Client: Which surface of the target does this minibinder cover? The target is a DNA polymerase beta thumb domain-containing protein from a Chloroflexota bacterium.

Target sequence: MDVRKAMLIACMLQERLAPAFKRLEIAGSIRRGKQEVKDIELVGLARFGPLQPDLFADSQTSNQENLTNLEIPSLLEDSGWEIGDKDGPRFKQLVNAQHNINCDLFILHDPMEWGLGFLIRTGPAEFNIKLMSSIQRQDRHVTGNRLHGHPKGERKGKRVECDKGDRCRLIIPTPSEEAVFEALGLPFLPPEERSEERLAAEIGHIGHRFYLPEVA

Starting binder: MSAFDRIAASASGPEDLVAQFLREARRQLRASGSDSNPINLEAMREFARIVRLSGFDPREAMNLLLERL

Co-folded model of the target and the binder:
């Protein structure tokens, strides 16, 4: 699909779904400005809270519900979008038969997941692979869209372990993409400039800054 | 109030909304010094927003813009 058509379709879907989320952004190849787009990618930060006040409001044990997960189906009614085969609280596949395109909807549950979550889903894949290698070389690791300020624990087979599991006390906050780049000592790279080659160049120049002239 | 906000408030129908949107997007691109493509991600976000603000049917407005791309 032509990128301009994909941008329009994605923005219309984003506007429709935005009420369900604290934050909802377009990621993937659309965000990078790729000329041909196969799928739409959205990254959202979920909303949690009570479903509604009622007589149980006197209870001290009110649960926090995943309001995003509950609201999405009704927001998609009469939109041309349907929830497809994959439907979970952290990921939904959305299908639009009219335009013959899918949307991968990635749903983050914590604001501190946003930086890595948005960065990883923006891609491209070769940039992500290089980025993860750089993190490992700094004696850090990524799991669950969080940056851990210590090396990966002892590996057995293909298992990856963290000393403290999901409640690791050495998590470096990454609430934004800018925070991820800053934590790694790298300059911010706009989505359209994210490539393996560009990242490799910046890693080779850590501690130095210089501007490459534009090629006419 | 932005130029796009004024379009949402003043458009007489979805065809008029699309026509005014394209004119304003072209104008802003020329003012920025770009000469190749008035349609980008930020412009499409503004379109989606003004369709919602206007209350016009989103699928009709989208299809009308798609015809002009």
């Amino acid at each position: 699909m032509d990128v301009r058509k994909a941008m329009l379709i994605a923005c219309m879907l984003q506007e429709r779904l935005a009420p369900a989320f604290k934050r909802l952004e377009i990621a993937g190849s659309i965000r990078r400005g790729k000329q041909e787009v196969k799928d739409i990618e959205l990254v959202g930060l979920a909303r949690f809270g009570p479903l509604q006040p009622d007589l149980f409001a006197d209870s001290q044990t009110s649960n926090q519900e995943n309001l995003t997960n509950l609201e999405i189906p009704s927001l998609l009614e009469d939109s041309g979008w349907e929830i497809g085969d994959k439907d979970g609280p952290r990921f939904k596949q959305l299908v639009n038969a009219q335009h013959n395109i899918n949307c991968d909807l990635f749903i983050l549950h914590d604001p501190m997941e946003w930086g890595l979550g948005f960065l990883i889903r923006t891609g491209p894949a070769e940039f992500n692979i290089k980025l993860m290698s750089s993190i490992q070389r700094q004696d850090r690791h990524v799991t669950g869209n969080r940056l851990h300020g210590h090396p990966k624990g002892e590996r057995k087979g293909k298992r990856v372990e963290c000393d403290k599991g999901d409640r690791c006390r050495l998590i470096i906050p990454t609430p934004s993409e800018e925070a991820v780049f800053e934590a790694l000592g790298l300059p911010f790279l706009p989505p359209e400039e994210r490539s393996e080659e560009r990242l490799a160049a910046e890693i080779g120049h850590i501690g130095h800054r210089f501007y490459l002239p534009e090629v006419a | 109030m932005s130029a796009f906000d004024r379009i949402a408030a003043s458009a007489s129908g979805p065809e008029d909304l699309v026509a005014q949107f394209l004119r304003e997007a072209r104008r802003q691109l020329r003012a920025s010094g770009s000469d190749s493509n008035p349609i980008n991600l930020e412009a499409m976000r503004e379109f989606a927003r003004i369709v919602r603000l206007s209350g016009f049917d989103p699928r009709e407005a989208m299809n009308l813009l798609l015809e002009r791309l």

Consultant: Mainly a helix bearing the target's Met7, Leu8, Cys11 and Met12, with Glu15, Glu25, Gln98 and His99 around it. The binder's third and fourth helices lie against this patch. All structures and binding outcomes here are computed, not measured.

Client: Explain what P58L does to binding.

Consultant: It is predicted to impair binding greatly. Pro58, in the binder's fourth helix, only grazes target Met12, and leucine leaves no reliable bound arrangement. So slight a contact hardly explains this; proline may help shape the helix's start.

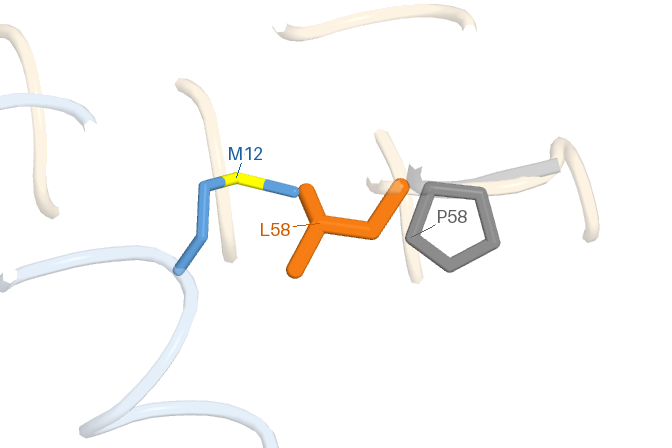
P58L overlaid on the earlier pose near target Met12, with the old side chain gray, the new orange and target residues blue. Throughout, dashed lines are the polar contacts of just the one model drawn; only those that persist from model to model count as bonds in the text.

Client: Characterise the outcome of L66A.

Consultant: Much weaker predicted binding. Leu66, further along that helix, rests against target Lys5 and Leu8. With alanine, the complex cannot be modelled confidently, probably because a methyl group cannot fill the same space.

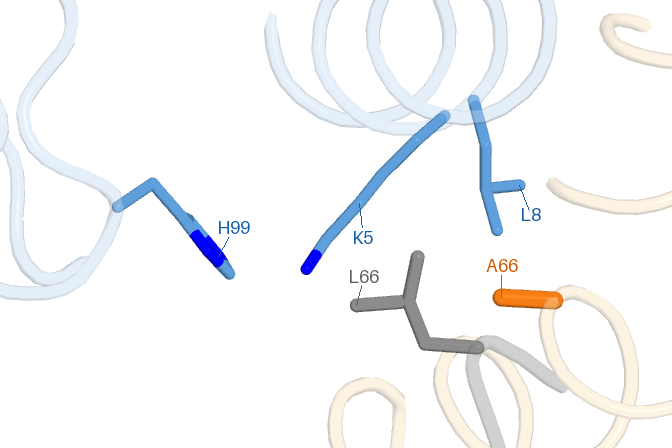
L66A with target Lys5, Leu8 and His99.

Client: What would you expect from L69M?

Consultant: Expect roughly unchanged binding. The binder's terminal Leu69 lies against target Arg4, and methionine also reaches Lys5. Either greasy side chain seems able to cover the hydrocarbon stems of these basic residues. The starting binder remains the best design so far.

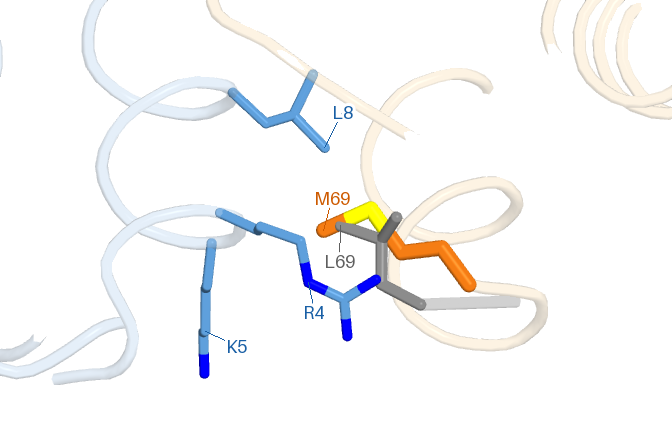
L69M with target Arg4, Lys5 and Leu8.

Client: What do L41W and L53E do together?

Consultant: They leave predicted binding about the same. In the binder's third helix, Leu41 touches target Met7, while tryptophan extends to Ile26 and Ile30 too. Neither version of position 53 makes lasting contact. Binder Leu69 gains target Leu8, but binder Arg45 loses Cys11. The ring apparently fits, yet the pair brings no clear benefit and is dropped.

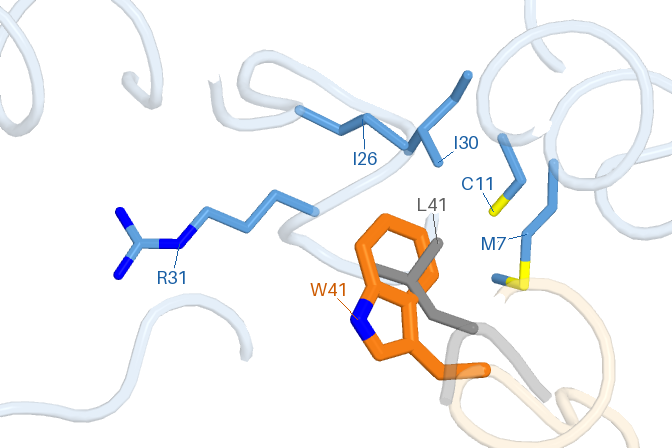
L41W with target Met7, Cys11, Ile26, Ile30 and Arg31.

Client: How would you characterise R45H with R59H?

Consultant: Severely impaired binding, as modelled. Binder Arg45, in the third helix, lies on target Cys11 and forms a salt bridge with Glu25. Binder Arg59, in the fourth, touches target Ser79 and hydrogen-bonds to Gln98. The shorter, mostly neutral histidines merely brush the target, and neighbouring contacts with its Met12 and Glu15 also go. The pair cannot show which substitution costs more.

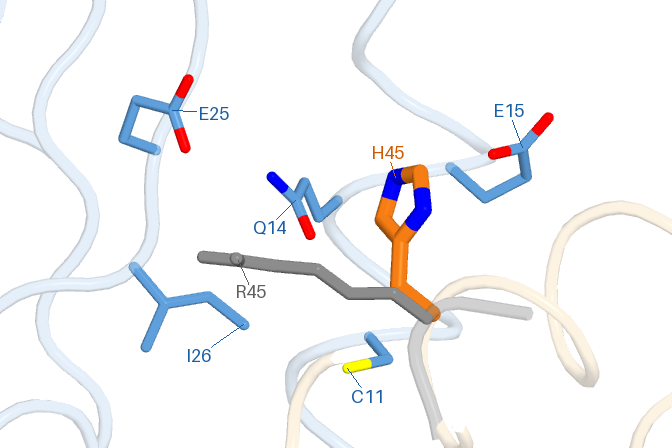
R45H with target Cys11, Gln14, Glu15, Glu25 and Ile26.

Client: What should I expect with R45N?

Consultant: Expect weaker binding. Asparagine keeps the contact with target Cys11 but loses the salt bridge to Glu25, suggesting that this position needs reach and positive charge.

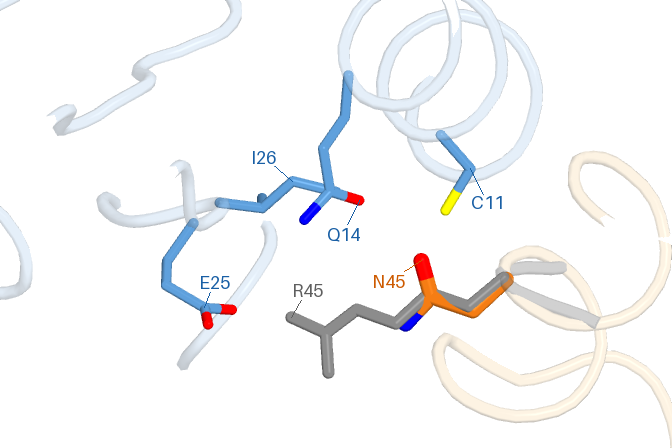
R45N with target Cys11, Gln14, Glu25 and Ile26.

Client: Explain the effect of P58F.

Consultant: It impairs predicted binding. Where proline skims target Met12, phenylalanine presses on Met12 and Glu15, and the binder shifts. Despite new contacts with target Met7 and Leu8, binder Met44 and Arg45 leave Cys11, the Glu25 salt bridge breaks, and binder Arg59 approaches the like-charged target Arg16. As with leucine, extra bulk here seems disruptive.

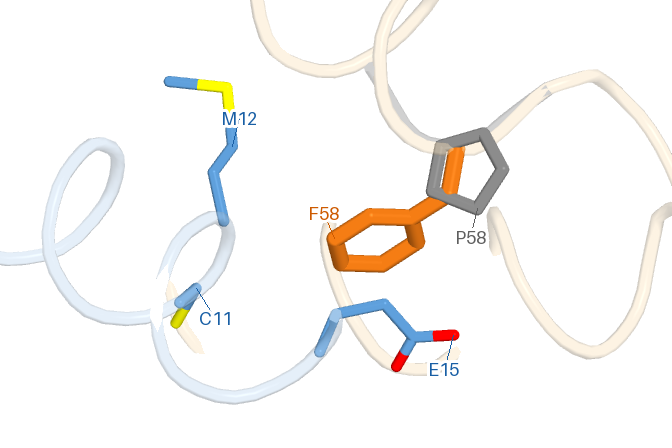
P58F with target Cys11, Met12 and Glu15, the old binder overlaid on the new pose.

Client: What is the outcome of N40F with V51Y?

Consultant: Much poorer predicted binding. Binder Asn40, in a loop, scarcely meets target Met7, whereas phenylalanine sits against Arg4 and Met7. In the third helix, Val51 brushes target Met12, but tyrosine holds no lasting contact. Binder Leu69 also gains target Leu8. These contacts do not explain the drop, and either substitution could be responsible.

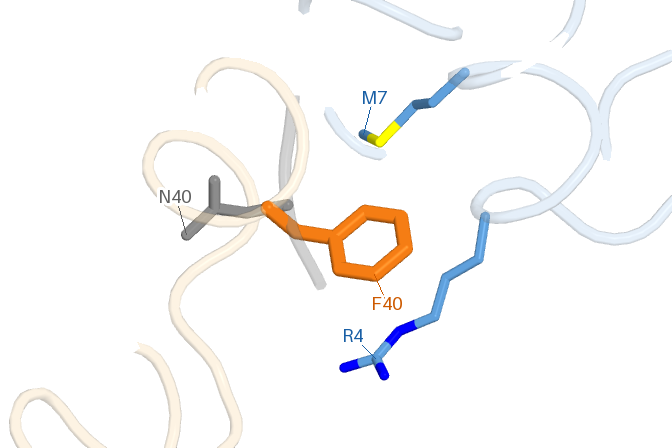
N40F with target Arg4 and Met7.

Client: What would you expect from M62S plus L65I?

Consultant: Expect far weaker binding. Binder Met62, in the fourth helix, spans target Leu8, Ile9, Met12 and His99; serine only just reaches Leu8 and Met12. Position 65 keeps its contact with Leu8, while binder Phe47 loses Met12. Serine's shortness is a plausible cause, though isoleucine, which suits helices less well than leucine, may contribute.

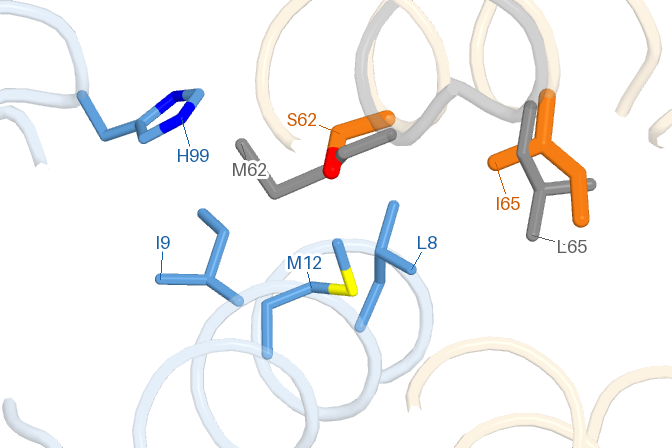
M62S and L65I with target Leu8, Ile9, Met12 and His99.

Client: What does R45H do alone?

Consultant: It is predicted to impair binding sharply. Histidine still touches target Cys11 but, like asparagine, makes no salt bridge with Glu25. This substitution is therefore damaging even with binder Arg59 intact, although the contacts do not show why it fares worse than asparagine.

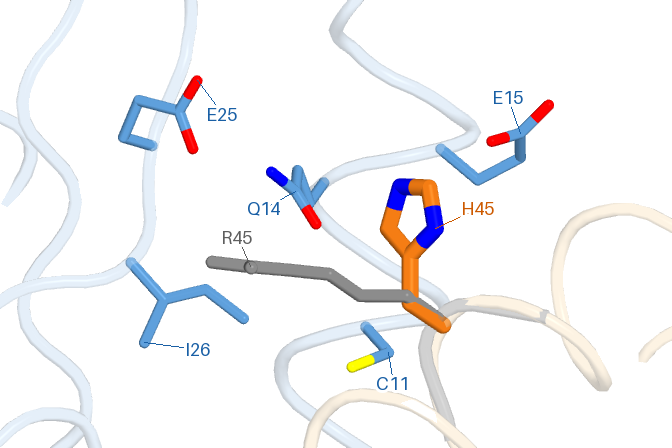
R45H with target Cys11, Gln14, Glu15, Glu25 and Ile26.

Client: Characterise R49W with R59K.

Consultant: Greatly impaired binding in the prediction. Position 49, in the binder's third helix, hardly reaches target Glu15 with either residue. Lys59 keeps arginine's charge but loses target Ser79 and the hydrogen bond to Gln98. Arginine's longer reach and branched hydrogen-bonding tip may matter, but tryptophan could share the blame.

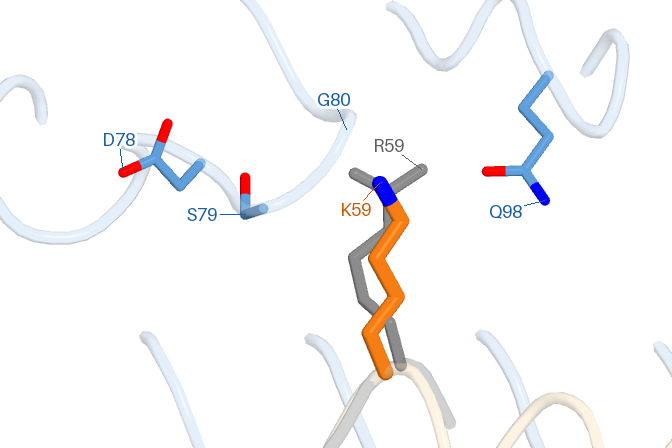
R59K with target Asp78, Ser79, Gly80 and Gln98.

Client: What would you expect of L65K?

Consultant: Expect much weaker binding. Binder Leu65 nestles against target Leu8, and lysine yields no dependable complex. A charge is probably costly in this hydrophobic cluster.

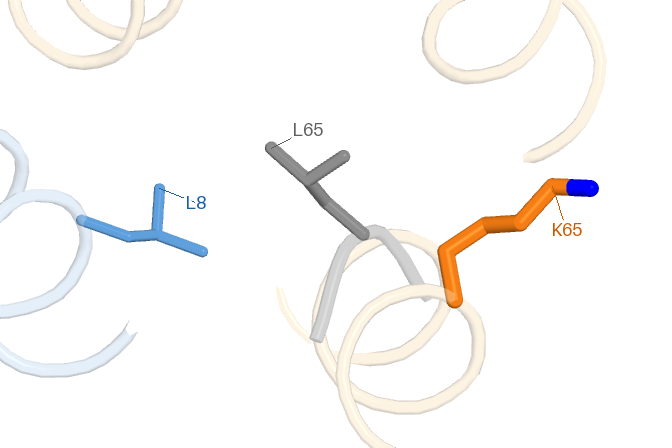
L65K overlaid on the earlier pose beside target Leu8.

Client: Explain what L41D and L69I do together.

Consultant: They badly impair predicted binding. The leucines touch target Met7 and Arg4 respectively, and the new design has no convincing bound position. Aspartate beside greasy Met7 is the likelier culprit, but neither substitution is isolated. The starting binder is still the best design so far.

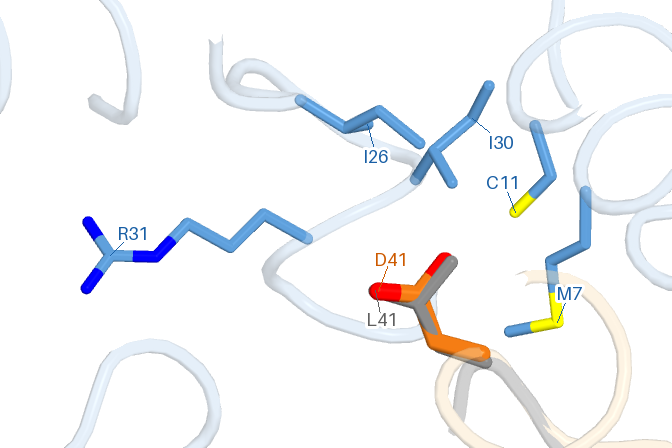
L41D overlaid on the earlier pose with target Met7, Cys11, Ile26, Ile30 and Arg31.

Client: Characterise the outcome of N37R.

Consultant: Improved predicted binding. Asn37, in the loop before the binder's third helix, grazes target Arg4, and arginine makes no persistent contact, so the contacts leave the gain unexplained. This becomes the best design so far, and N37R carries forward.

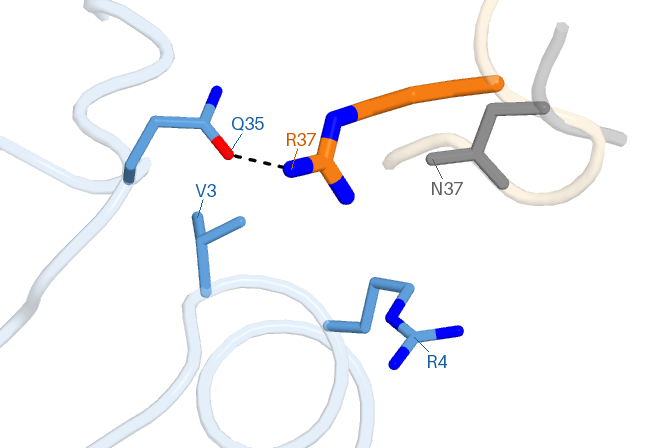
N37R with target Val3, Arg4 and Gln35.

Client: What would you expect from adding R45K and M62E?

Consultant: Expect stronger binding than with N37R alone. Lys45 preserves the contacts with target Cys11 and Glu25, consistent with a need for a long, positive side chain. Glu62 gives up target Ile9, but unlike serine it still covers Leu8 and Met12, and it hydrogen-bonds to His99. Its stem presumably replaces some of methionine's packing while its tip suits the polar rim. Binder Asn63 gains a hydrogen bond to target Gln98, and binder Leu69 gains Leu8. Neither substitution can be credited alone, and both are kept.

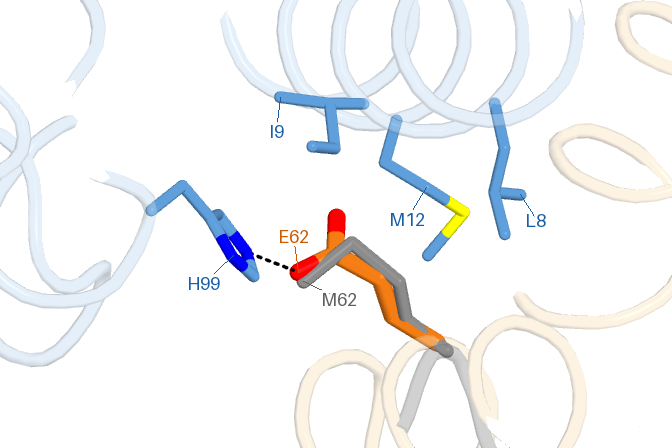
M62E with target Leu8, Ile9, Met12 and His99.

Client: Which design is best overall?

Consultant: The one combining N37R, R45K and M62E. Its interface is modelled confidently, and it is predicted to bind far better than the start.

Final binder: MSAFDRIAASASGPEDLVAQFLREARRQLRASGSDSRPINLEAMKEFARIVRLSGFDPREAENLLLERL

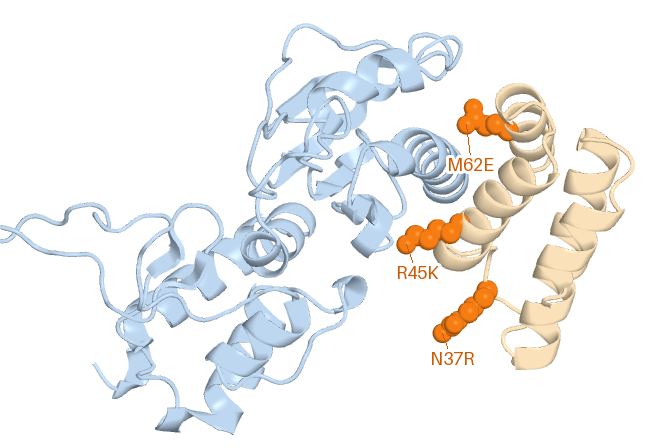
The whole final complex, with the target pale blue, the binder pale orange and side chains that differ from the start as orange spheres.

Client: So what does this target want from a binder?

Consultant: The predictions favor hydrophobic cover for its Met7, Leu8, Cys11 and Met12, supplied by binder Leu41, Met44, Phe47, Ala48, Val51, Leu65 and Leu66, with leucine or methionine at 69 beside target Arg4. Of those, 44, 47 and 48 are supported by contacts alone.

Around that core, they favor lysine or arginine at 45 for target Glu25, and a long side chain at 62, such as glutamate reaching His99. The best design also pairs its Arg52 with target Glu15, and its Arg59 and Asn63 with Gln98, while Arg37 helps for unclear reasons.

They disfavor replacing binder Pro58 with something bulky, shrinking Leu66, placing charge at 65 or probably 41, and putting short, neutral residues at 45. Extra contact from a large aromatic ring is no guarantee of better predicted binding.